# A minibinder on the helical face of an anti-sigma factor antagonist

The binder covers a largely helical surface of an anti-sigma factor antagonist from Alphaproteobacteria, where leucine, isoleucine and methionine side chains are bordered by charged residues. It meets this surface with a four-stranded sheet. All structures and binding effects described here are computed, and none has been measured.

Target sequence: MEYTYKEEEQGIKLKLTGKFTFTDNKAFLSFIEDTIAKNFNTLFIDLAGVDFIDSAALGILLLTRDKCANTNIKLILCSPEGQVKQMFKISKFDRLFDIR

Starting binder: QNLFDLSNEELEEKVKEWLKPYEKRKGKRFSVDVERYGGDIFIKVWLENENGDEDDDELVLMDVIDEKNGVSPFLYAKDDELAELFKRKIKEQ

Structure prediction before any mutation:
């Protein structure tokens, strides 16, 4: 999976492209720790380019939610489509995340 | 194995039974939901909120059981004891 990001005035937008799977866990969590260290208020995760997510990546998003809550960072998931949207529906992510 | 042939409701009750000793010891109450999608079984455990509003319940465990492996490749849990309980119970089946 490829990662691009942009620092904005009040937050960071992380754009993901490809398949979000267990092989991305370490790299993704490392990026989240780096983001927290920068002391931004909001993290946007743009999922429009993601065409597949597995159960391990769902778990990593849950860990990210816990981390953001503990550090007062607003976490927003953006534009889940197709299979990702279906996985989010089954996992009840609409109850757990701000999804736009 | 035979666990995964249960209906969603039967599996919810089975998981609830696994949690009873932990609930009693911790003074907590959990609810369980089970759903199936794409050949996978999604098990979620929620810590019930004392005010009775289910929207405020906290997700404390999620497991997705993959047919190919017969065991979850990744288990989300709020604490290690809950994670170890769940892993042990799945393995015993």
């Amino acid at each position: 999976m490829e990662y691009t990001y942009k620092e904005e005035e009040q937050g960071i937008k992380l754009k993901l492209t490809g398949k979000f799977t267990f092989t991305d866990n370490k790299a993704f969590l490392s990026f989240i720790e780096d983001t927290i260290a920068k002391n931004f208020n909001t993290l946007f995760i743009d999922l429009a380019g993601v065409d597949f997510i597995d159960s391990a990546a769902l778990g990593i998003l849950l860990l990210t939610r816990d981390k953001c809550a503990n550090t007062n960072i607003k976490l927003i998931l953006c534009s889940p489509e197709g299979q990702v949207k279906q996985m989010f529906k089954i996992s009840k992510f609409d109850r757990l995340f701000d999804i736009r | 194995q035979n666990l995964f042939d249960l209906s969603n409701e039967e599996l919810e009750e089975k998981v609830k039974e696994w949690l009873k000793p932990y609930e009693k010891r911790k003074g907590k109450r959990f609810s369980v939901d089970v759903e199936r999608y794409g050949g996978d079984i999604f098990i979620k455990v929620w810590l019930e909120n004392e005010n009775g509003d289910e929207d405020d319940d906290e997700l404390v465990l999620m497991d997705v059981i993959d047919e190919k492996n017969g065991v979850s490749p990744f288990l989300y849990a709020k604490d290690d004891e809950l994670a170890e309980l769940f892993k042990r119970k799945i393995k015993e089946q």

Each step applies a set of swaps to the incumbent, the best design so far, and is judged against it. Swapped residues always belong to the binder.

## The central strands and their neighbors

Step 1, Met62→Ser with Tyr76→Ile, is computed to be strongly unfavorable. In the starting design, Met62 on strand 3 lies against target Leu58 and Leu62, while Tyr76 on strand 4 covers target Leu62 and Leu63 and hydrogen-bonds to target Asp66. The variant has no reliable placement, perhaps because both replacements are too short.

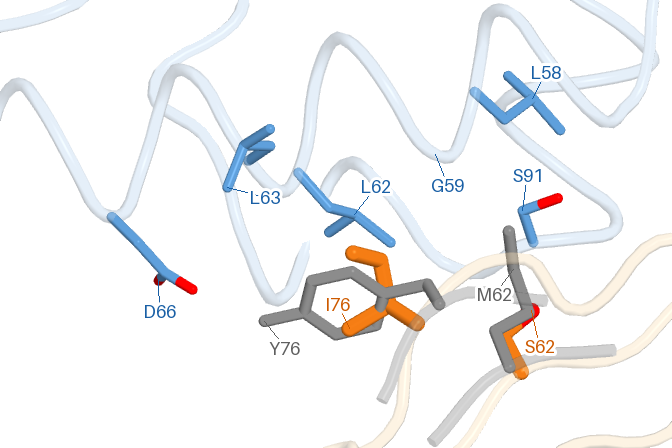
Tyr76→Ile and Met62→Ser near target Leu58, Leu62, Leu63 and Asp66, with old side chains gray, new ones orange and target residues blue. In every panel, a dashed line is a polar contact in that particular model; the text counts only contacts that most of the models share.

Step 2 combines Tyr37→Phe, Leu75→Asn and Tyr76→Lys and gives a far poorer predicted binder. Tyr37 on strand 1 normally rests on target Gln86, Met87 and Ile90, and Leu75 has no consistent partner. The complex becomes uncertain. Lysine could in principle pair with target Asp66, but it offers no ring to the neighboring leucines.

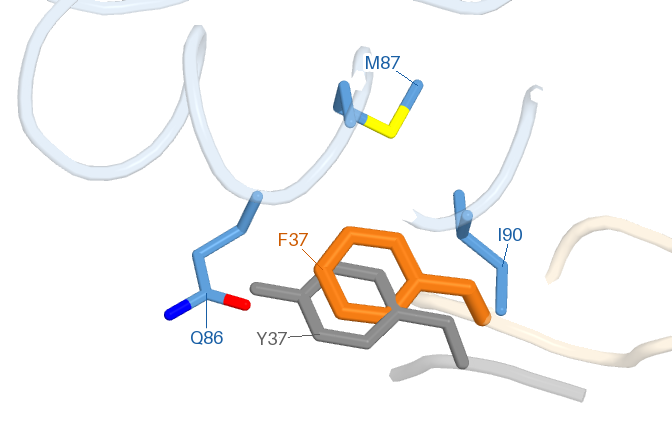
Tyr37→Phe beside target Gln86, Met87 and Ile90.

With Glu54→Asp, Phe74→Met and Tyr76→Trp, step 3 underperforms in silico. The loop residue at 54 loses its backbone hydrogen bond to target Arg95, although binder Asp55 and Asp57 form such bonds instead. Phe74 contacts target Ala56, Gly59 and Ile60, and methionine trades Ile60 for Ser55. Trp76 still bonds to target Asp66 but leaves Leu63. Binder Lys44, Trp46 and Leu59 also lose packing, suggesting a shifted fit.

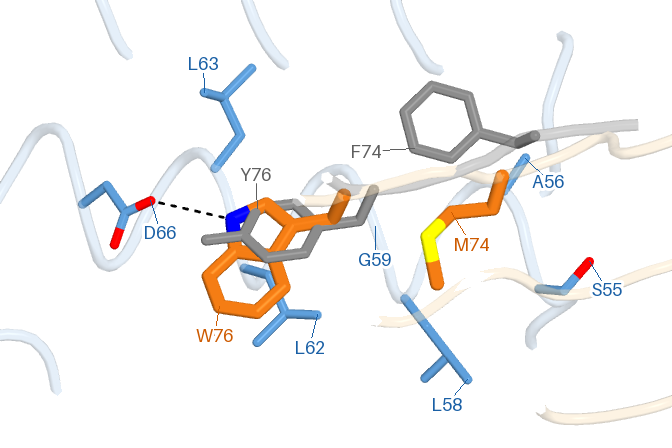
Phe74→Met and Tyr76→Trp among target Ser55, Ala56, Gly59, Leu62, Leu63 and Asp66.

Glu35→Ile and Val64→Ile make step 4 a much poorer predicted binder. Position 35 on strand 1 only grazes target Ile90 in either form. On strand 3, Ile64 keeps valine's contact with target Ser55 and adds Leu58, but binder Lys44 stops packing against target Ser91 and Lys92. These modest changes do not readily explain so large a drop.

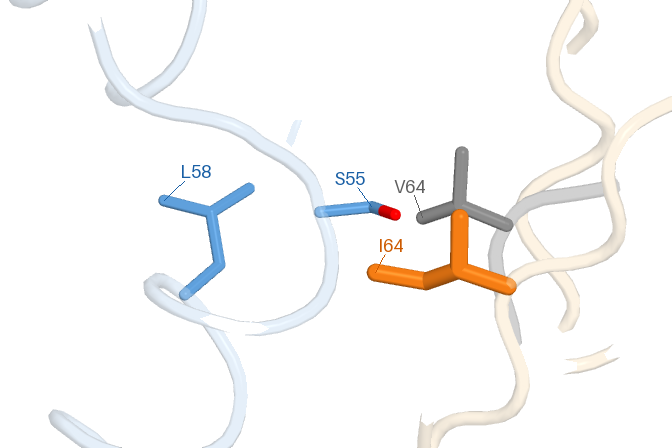
Val64→Ile next to target Ser55 and Leu58.

Step 5, Glu54→Arg with Phe74→Leu, is computed to be unfavorable. Neither new residue holds a contact. Binder Tyr76 also leaves target Leu63, and binder Lys78 loses its salt bridge to target Asp66. Arginine may be repelled by target Arg95, and leucine may lack the reach to anchor strand 4.

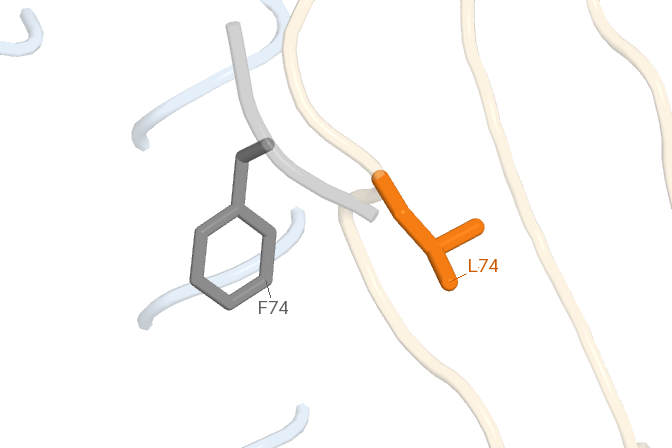
Phe74→Leu, with the old binder laid onto the new pose and no target residue close enough to draw.

## The ridge around target Ile90 and the charged borders

Step 6 introduces Asp33→Glu, Phe42→Trp and Phe74→Lys, and underperforms badly in silico. Asp33 on strand 1 ordinarily forms a salt bridge with target Lys92, and Phe42 on strand 2 sits against target Met87 and Ile90. No dependable binding mode emerges. Tryptophan may crowd that site, while lysine brings charge to a nonpolar patch.

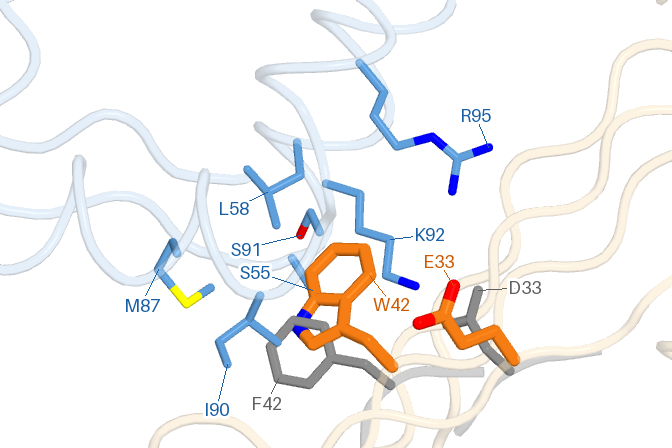
Phe42→Trp and Asp33→Glu near target Met87, Ile90, Lys92 and Arg95, with the variant laid onto the incumbent's pose.

The pairing of Phe42→His and Met62→Ile in step 7 is computed to be very unfavorable. It alters the residues facing target Met87 and Ile90 and target Leu58 and Leu62, and the binder's position becomes unclear. Histidine is more polar than phenylalanine and branched isoleucine is shorter than methionine, so either could spoil the packing.

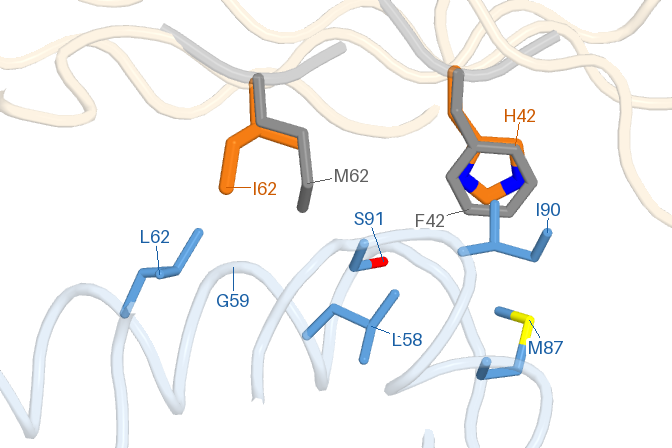
Met62→Ile and Phe42→His near target Leu58, Leu62, Met87 and Ile90, with the variant laid onto the incumbent's pose.

Step 8, Tyr37→Asp with Glu54→Asp, yields a poorer predicted binder. Asp54 preserves the backbone hydrogen bond to target Arg95. Asp37, however, touches only target Ile90, giving up Gln86 and Met87, which makes the missing ring the likelier cause.

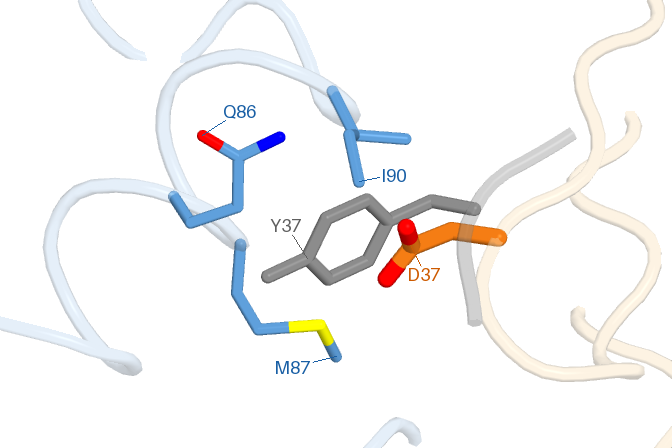
Tyr37→Asp facing target Gln86, Met87 and Ile90.

Tyr37→Phe, Trp46→Asp and Tyr76→Lys together cause step 9 to underperform by a wide margin in silico. Trp46 on strand 2 spans target Lys92, Arg95 and Leu96, and without it and Tyr76 the arrangement is unresolved. Both new charges complement nearby target charges, yet they apparently cannot replace the broad aromatic surfaces.

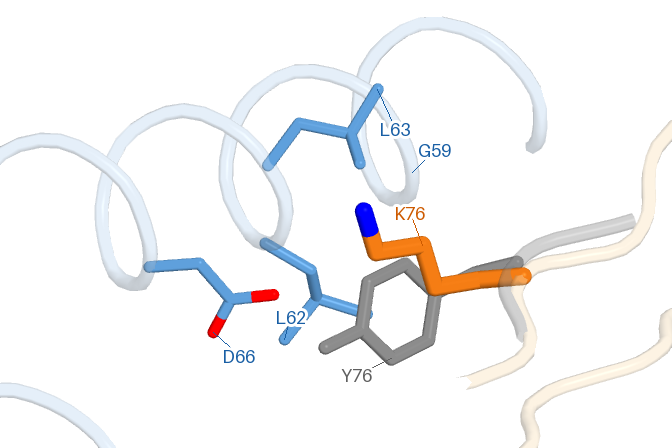
Tyr76→Lys near target Leu62, Leu63 and Asp66, with the variant laid onto the incumbent's pose.

Step 10 makes Met62→Ala and Lys78→Glu and is a far poorer predicted binder, with no trustworthy model of the complex. Alanine probably leaves a gap beside target Leu58 and Leu62. Glutamate puts a like charge where the loop lysine pairs with target Asp66.

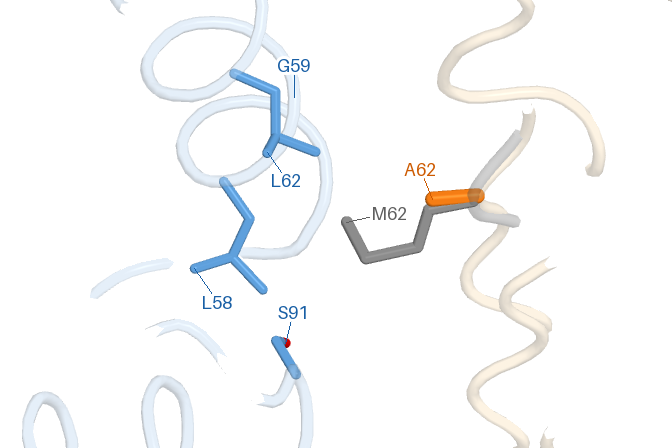
Met62→Ala near target Leu58 and Leu62, with the variant laid onto the incumbent's pose.

## The outer strands of the sheet

In step 11, Tyr37→Ser with Glu54→Asp is computed to be unfavorable. Serine, like aspartate, reaches target Ile90 but not Gln86 or Met87, and this time Asp54 has no stable contact. Small polar residues seem ill suited to position 37, though both are tested only alongside Asp54.

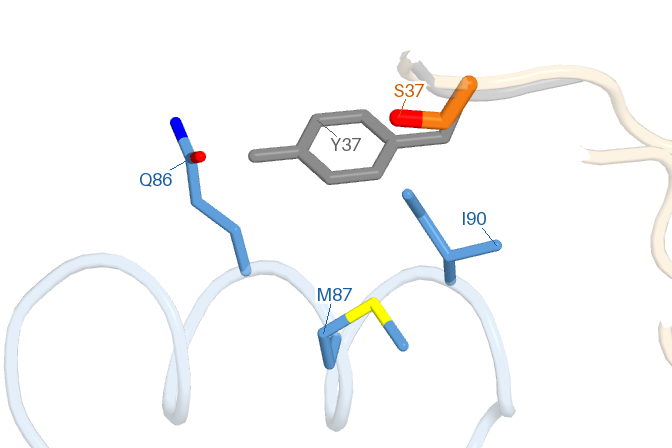
Tyr37→Ser opposite target Gln86, Met87 and Ile90.

Step 12, Tyr37→Phe with Phe74→Leu, underperforms in silico. Phe37 retains target Gln86 and Ile90 but misses Met87. Leu74 retains only target Ala56, losing Gly59 and Ile60. Glycine has no side chain and leaves a shallow hollow on its helix, which leucine may be too short to fill.

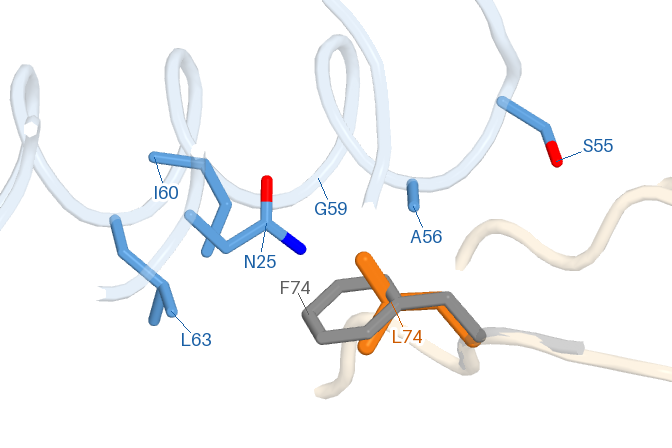
Phe74→Leu near target Ala56, Gly59 and Ile60.

The swaps Asp33→Gln, Tyr37→Asn and Phe74→Tyr in step 13 produce a much poorer predicted binder. They remove the charge that pairs with target Lys92 and the ring over target Met87, and add a hydroxyl near target Ala56 and Ile60. The docking is too uncertain to show which matters.

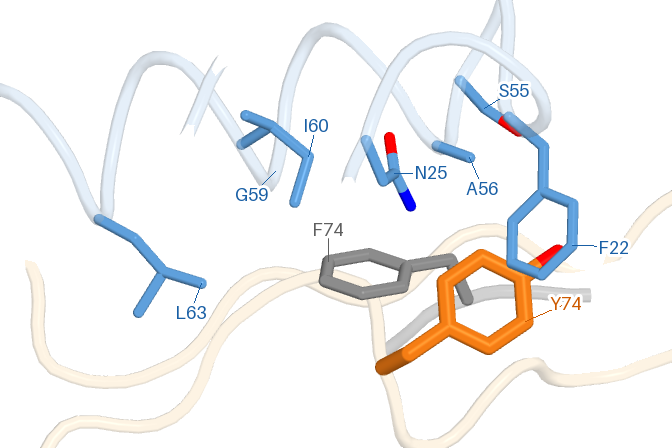
Phe74→Tyr amid target Phe22, Asn25, Ala56, Gly59 and Ile60.

Step 14, Tyr37→Phe with Met62→Gln, performs about the same as the incumbent in silico and is not kept. Phe37 contacts target Met87 and Ile90 but not Gln86. Gln62 stays on target Leu62 while releasing Leu58, and binder Lys78 gains packing on target Asp66. The hydroxyl at 37 appears dispensable, and glutamine may be tolerated because its length resembles methionine's.

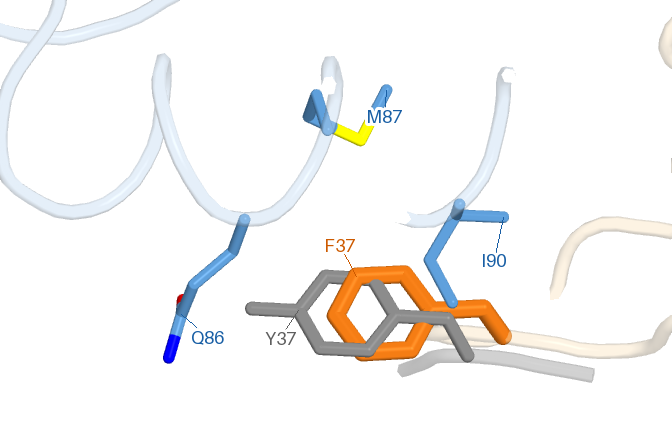
Tyr37→Phe alongside target Gln86, Met87 and Ile90.

Phe42→Asn, Phe74→Val and Tyr76→Leu, applied in step 15, are computed to be severely unfavorable. The rings facing target Met87, Gly59 and Leu62 all give way to smaller groups, and leucine cannot hydrogen-bond to target Asp66. The binder finds no well-defined position, plausibly for lack of nonpolar contact.

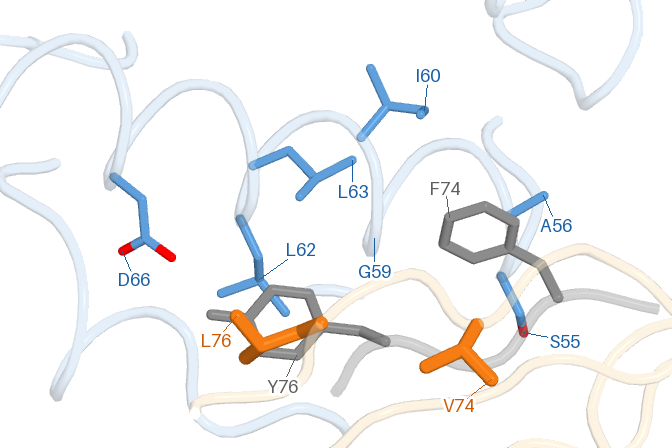
Tyr76→Leu and Phe74→Val near target Ala56, Gly59, Leu62, Leu63 and Asp66.

## Around target Ser91 and the flanks of the site

Step 16 combines Tyr37→Phe, Lys44→Ile and Met62→Gln and outperforms the incumbent in silico, so all three are carried forward. Ile44 on strand 2 gives up lysine's hydrogen bond to the backbone of target Ile90 but still packs on target Ser91 and Lys92. Phe37 covers target Gln86, Met87 and Ile90. Gln62 touches target Leu62 and Ser91 and hydrogen-bonds to the Ser91 backbone, while binder Glu35 gains a salt bridge to target Lys92.

Only Lys44→Ile separates this design from step 14, so it accounts for the gain in this background. Removing a positive charge beside target Lys92 may relieve repulsion and free Glu35 to pair with it.

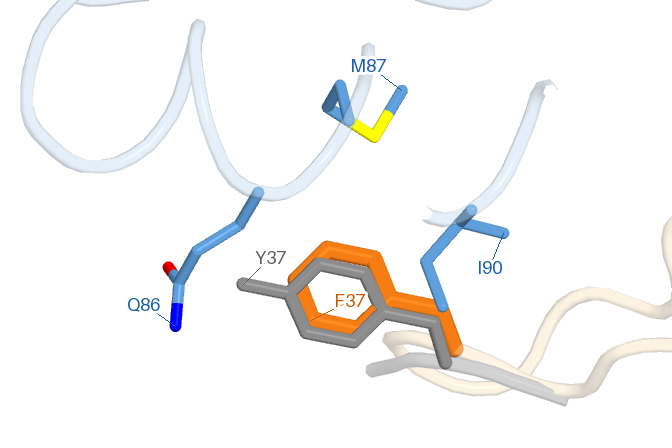
Tyr37→Phe against target Gln86, Met87 and Ile90.

With Gly38→Gln and Phe74→Met, step 17 is a better predicted binder and becomes the incumbent. The loop glycine has no steady partner, whereas Gln38 brushes target Gln83. Met74 adds target Ser55 to the Ala56 and Gly59 contacts of phenylalanine, although binder Gln62 leaves target Leu62. Flexible methionine may follow this shallow surface well, but it also features in the unfavorable step 3, and neither swap is tested alone.

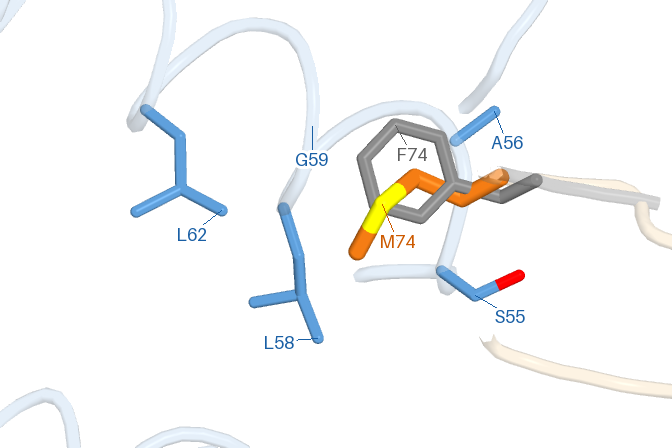
Phe74→Met beside target Ser55, Ala56 and Gly59.

Step 18, Asp33→Gln with Lys78→Pro, is computed to be roughly neutral and is not retained. Asp33 packs on target Lys92 in the incumbent, while Gln33 only skims Lys92 and Arg95. Proline forfeits the salt bridge to target Asp66 but also removes a like charge near target Arg65, and these effects may offset each other.

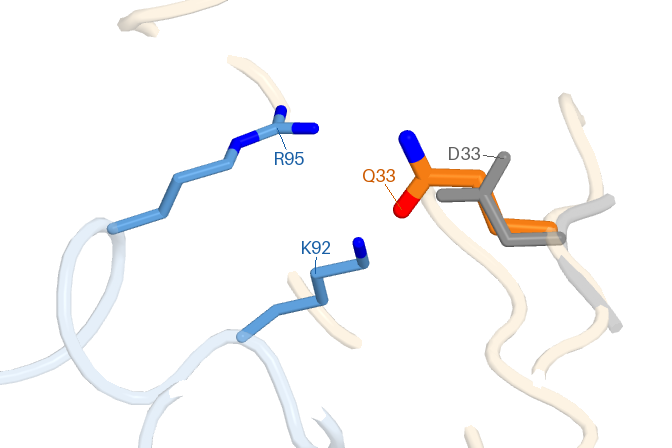
Asp33→Gln near target Lys92 and Arg95.

Leu11→Ala and Asp40→Leu in step 19 are computed to be favorable, and both are kept. Position 11, on the binder's first helix, makes no sustained target contact before or after. On strand 2, Leu40 lightly touches target Met87 where aspartate had no partner, and binder Asp33 gains a salt bridge to target Arg95. A nonpolar neighbor may suit Met87, but the contacts explain the gain only in part.

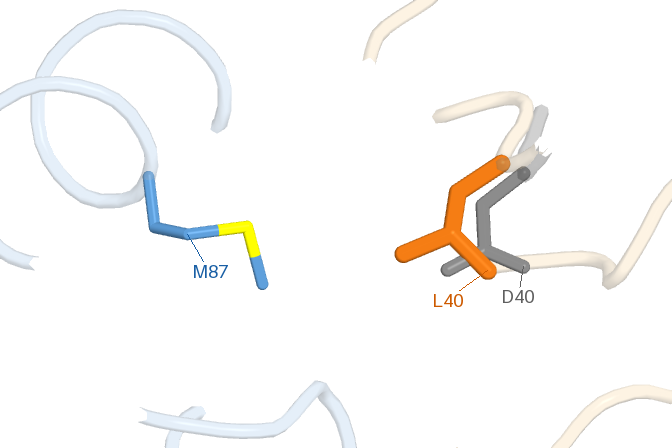
Asp40→Leu next to target Met87.

## The assembled interface

The design from step 19 is the best overall. It carries Leu11→Ala, Tyr37→Phe, Gly38→Gln, Asp40→Leu, Lys44→Ile, Met62→Gln and Phe74→Met. It is a far better predicted binder than the start, and its interface is modelled with confidence.

Final binder: QNLFDLSNEEAEEKVKEWLKPYEKRKGKRFSVDVERFQGLIFIIVWLENENGDEDDDELVLQDVIDEKNGVSPMLYAKDDELAELFKRKIKEQ

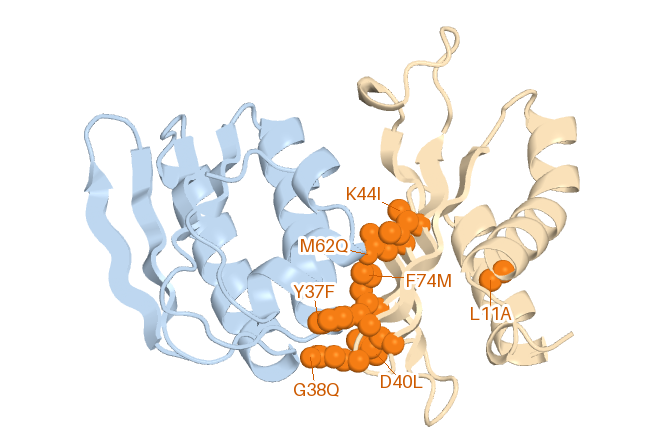
The whole final complex, with the target pale blue, the binder pale orange and side chains that differ from the start as orange spheres.

The predictions favor broad aromatic coverage of this target. Binder Phe37 and Phe42 lie over target Met87 and Ile90, and Trp46 spans target Lys92, Arg95 and Leu96. Tyr76 covers target Leu62 and Leu63 while bonding to Asp66. Binder Leu59 and Val64 add nonpolar packing on target Leu96 and Ser55, respectively.

Nonpolar isoleucine at binder position 44, beside target Ser91 and Lys92, is the best-supported single swap. Position 62 appears to need a long side chain, either methionine or a glutamine able to bond to the backbone of target Ser91. Position 74 suits methionine or phenylalanine over target Gly59. At the border, acidic binder residues 33 and 35 meet target Arg95 and Lys92, and the backbone of binder Glu54 also engages Arg95. Binder Lys78 pairs with target Asp66, though that pairing seems expendable.

The predictions argue against small polar residues at binder position 37, short or branched ones at 62, leucine or lysine at 74, and replacing Phe42, Trp46 or Tyr76. Like charges facing target Asp66, Lys92 or Arg95 also look best avoided. Because these swaps are tested in combination, each caution remains an inference.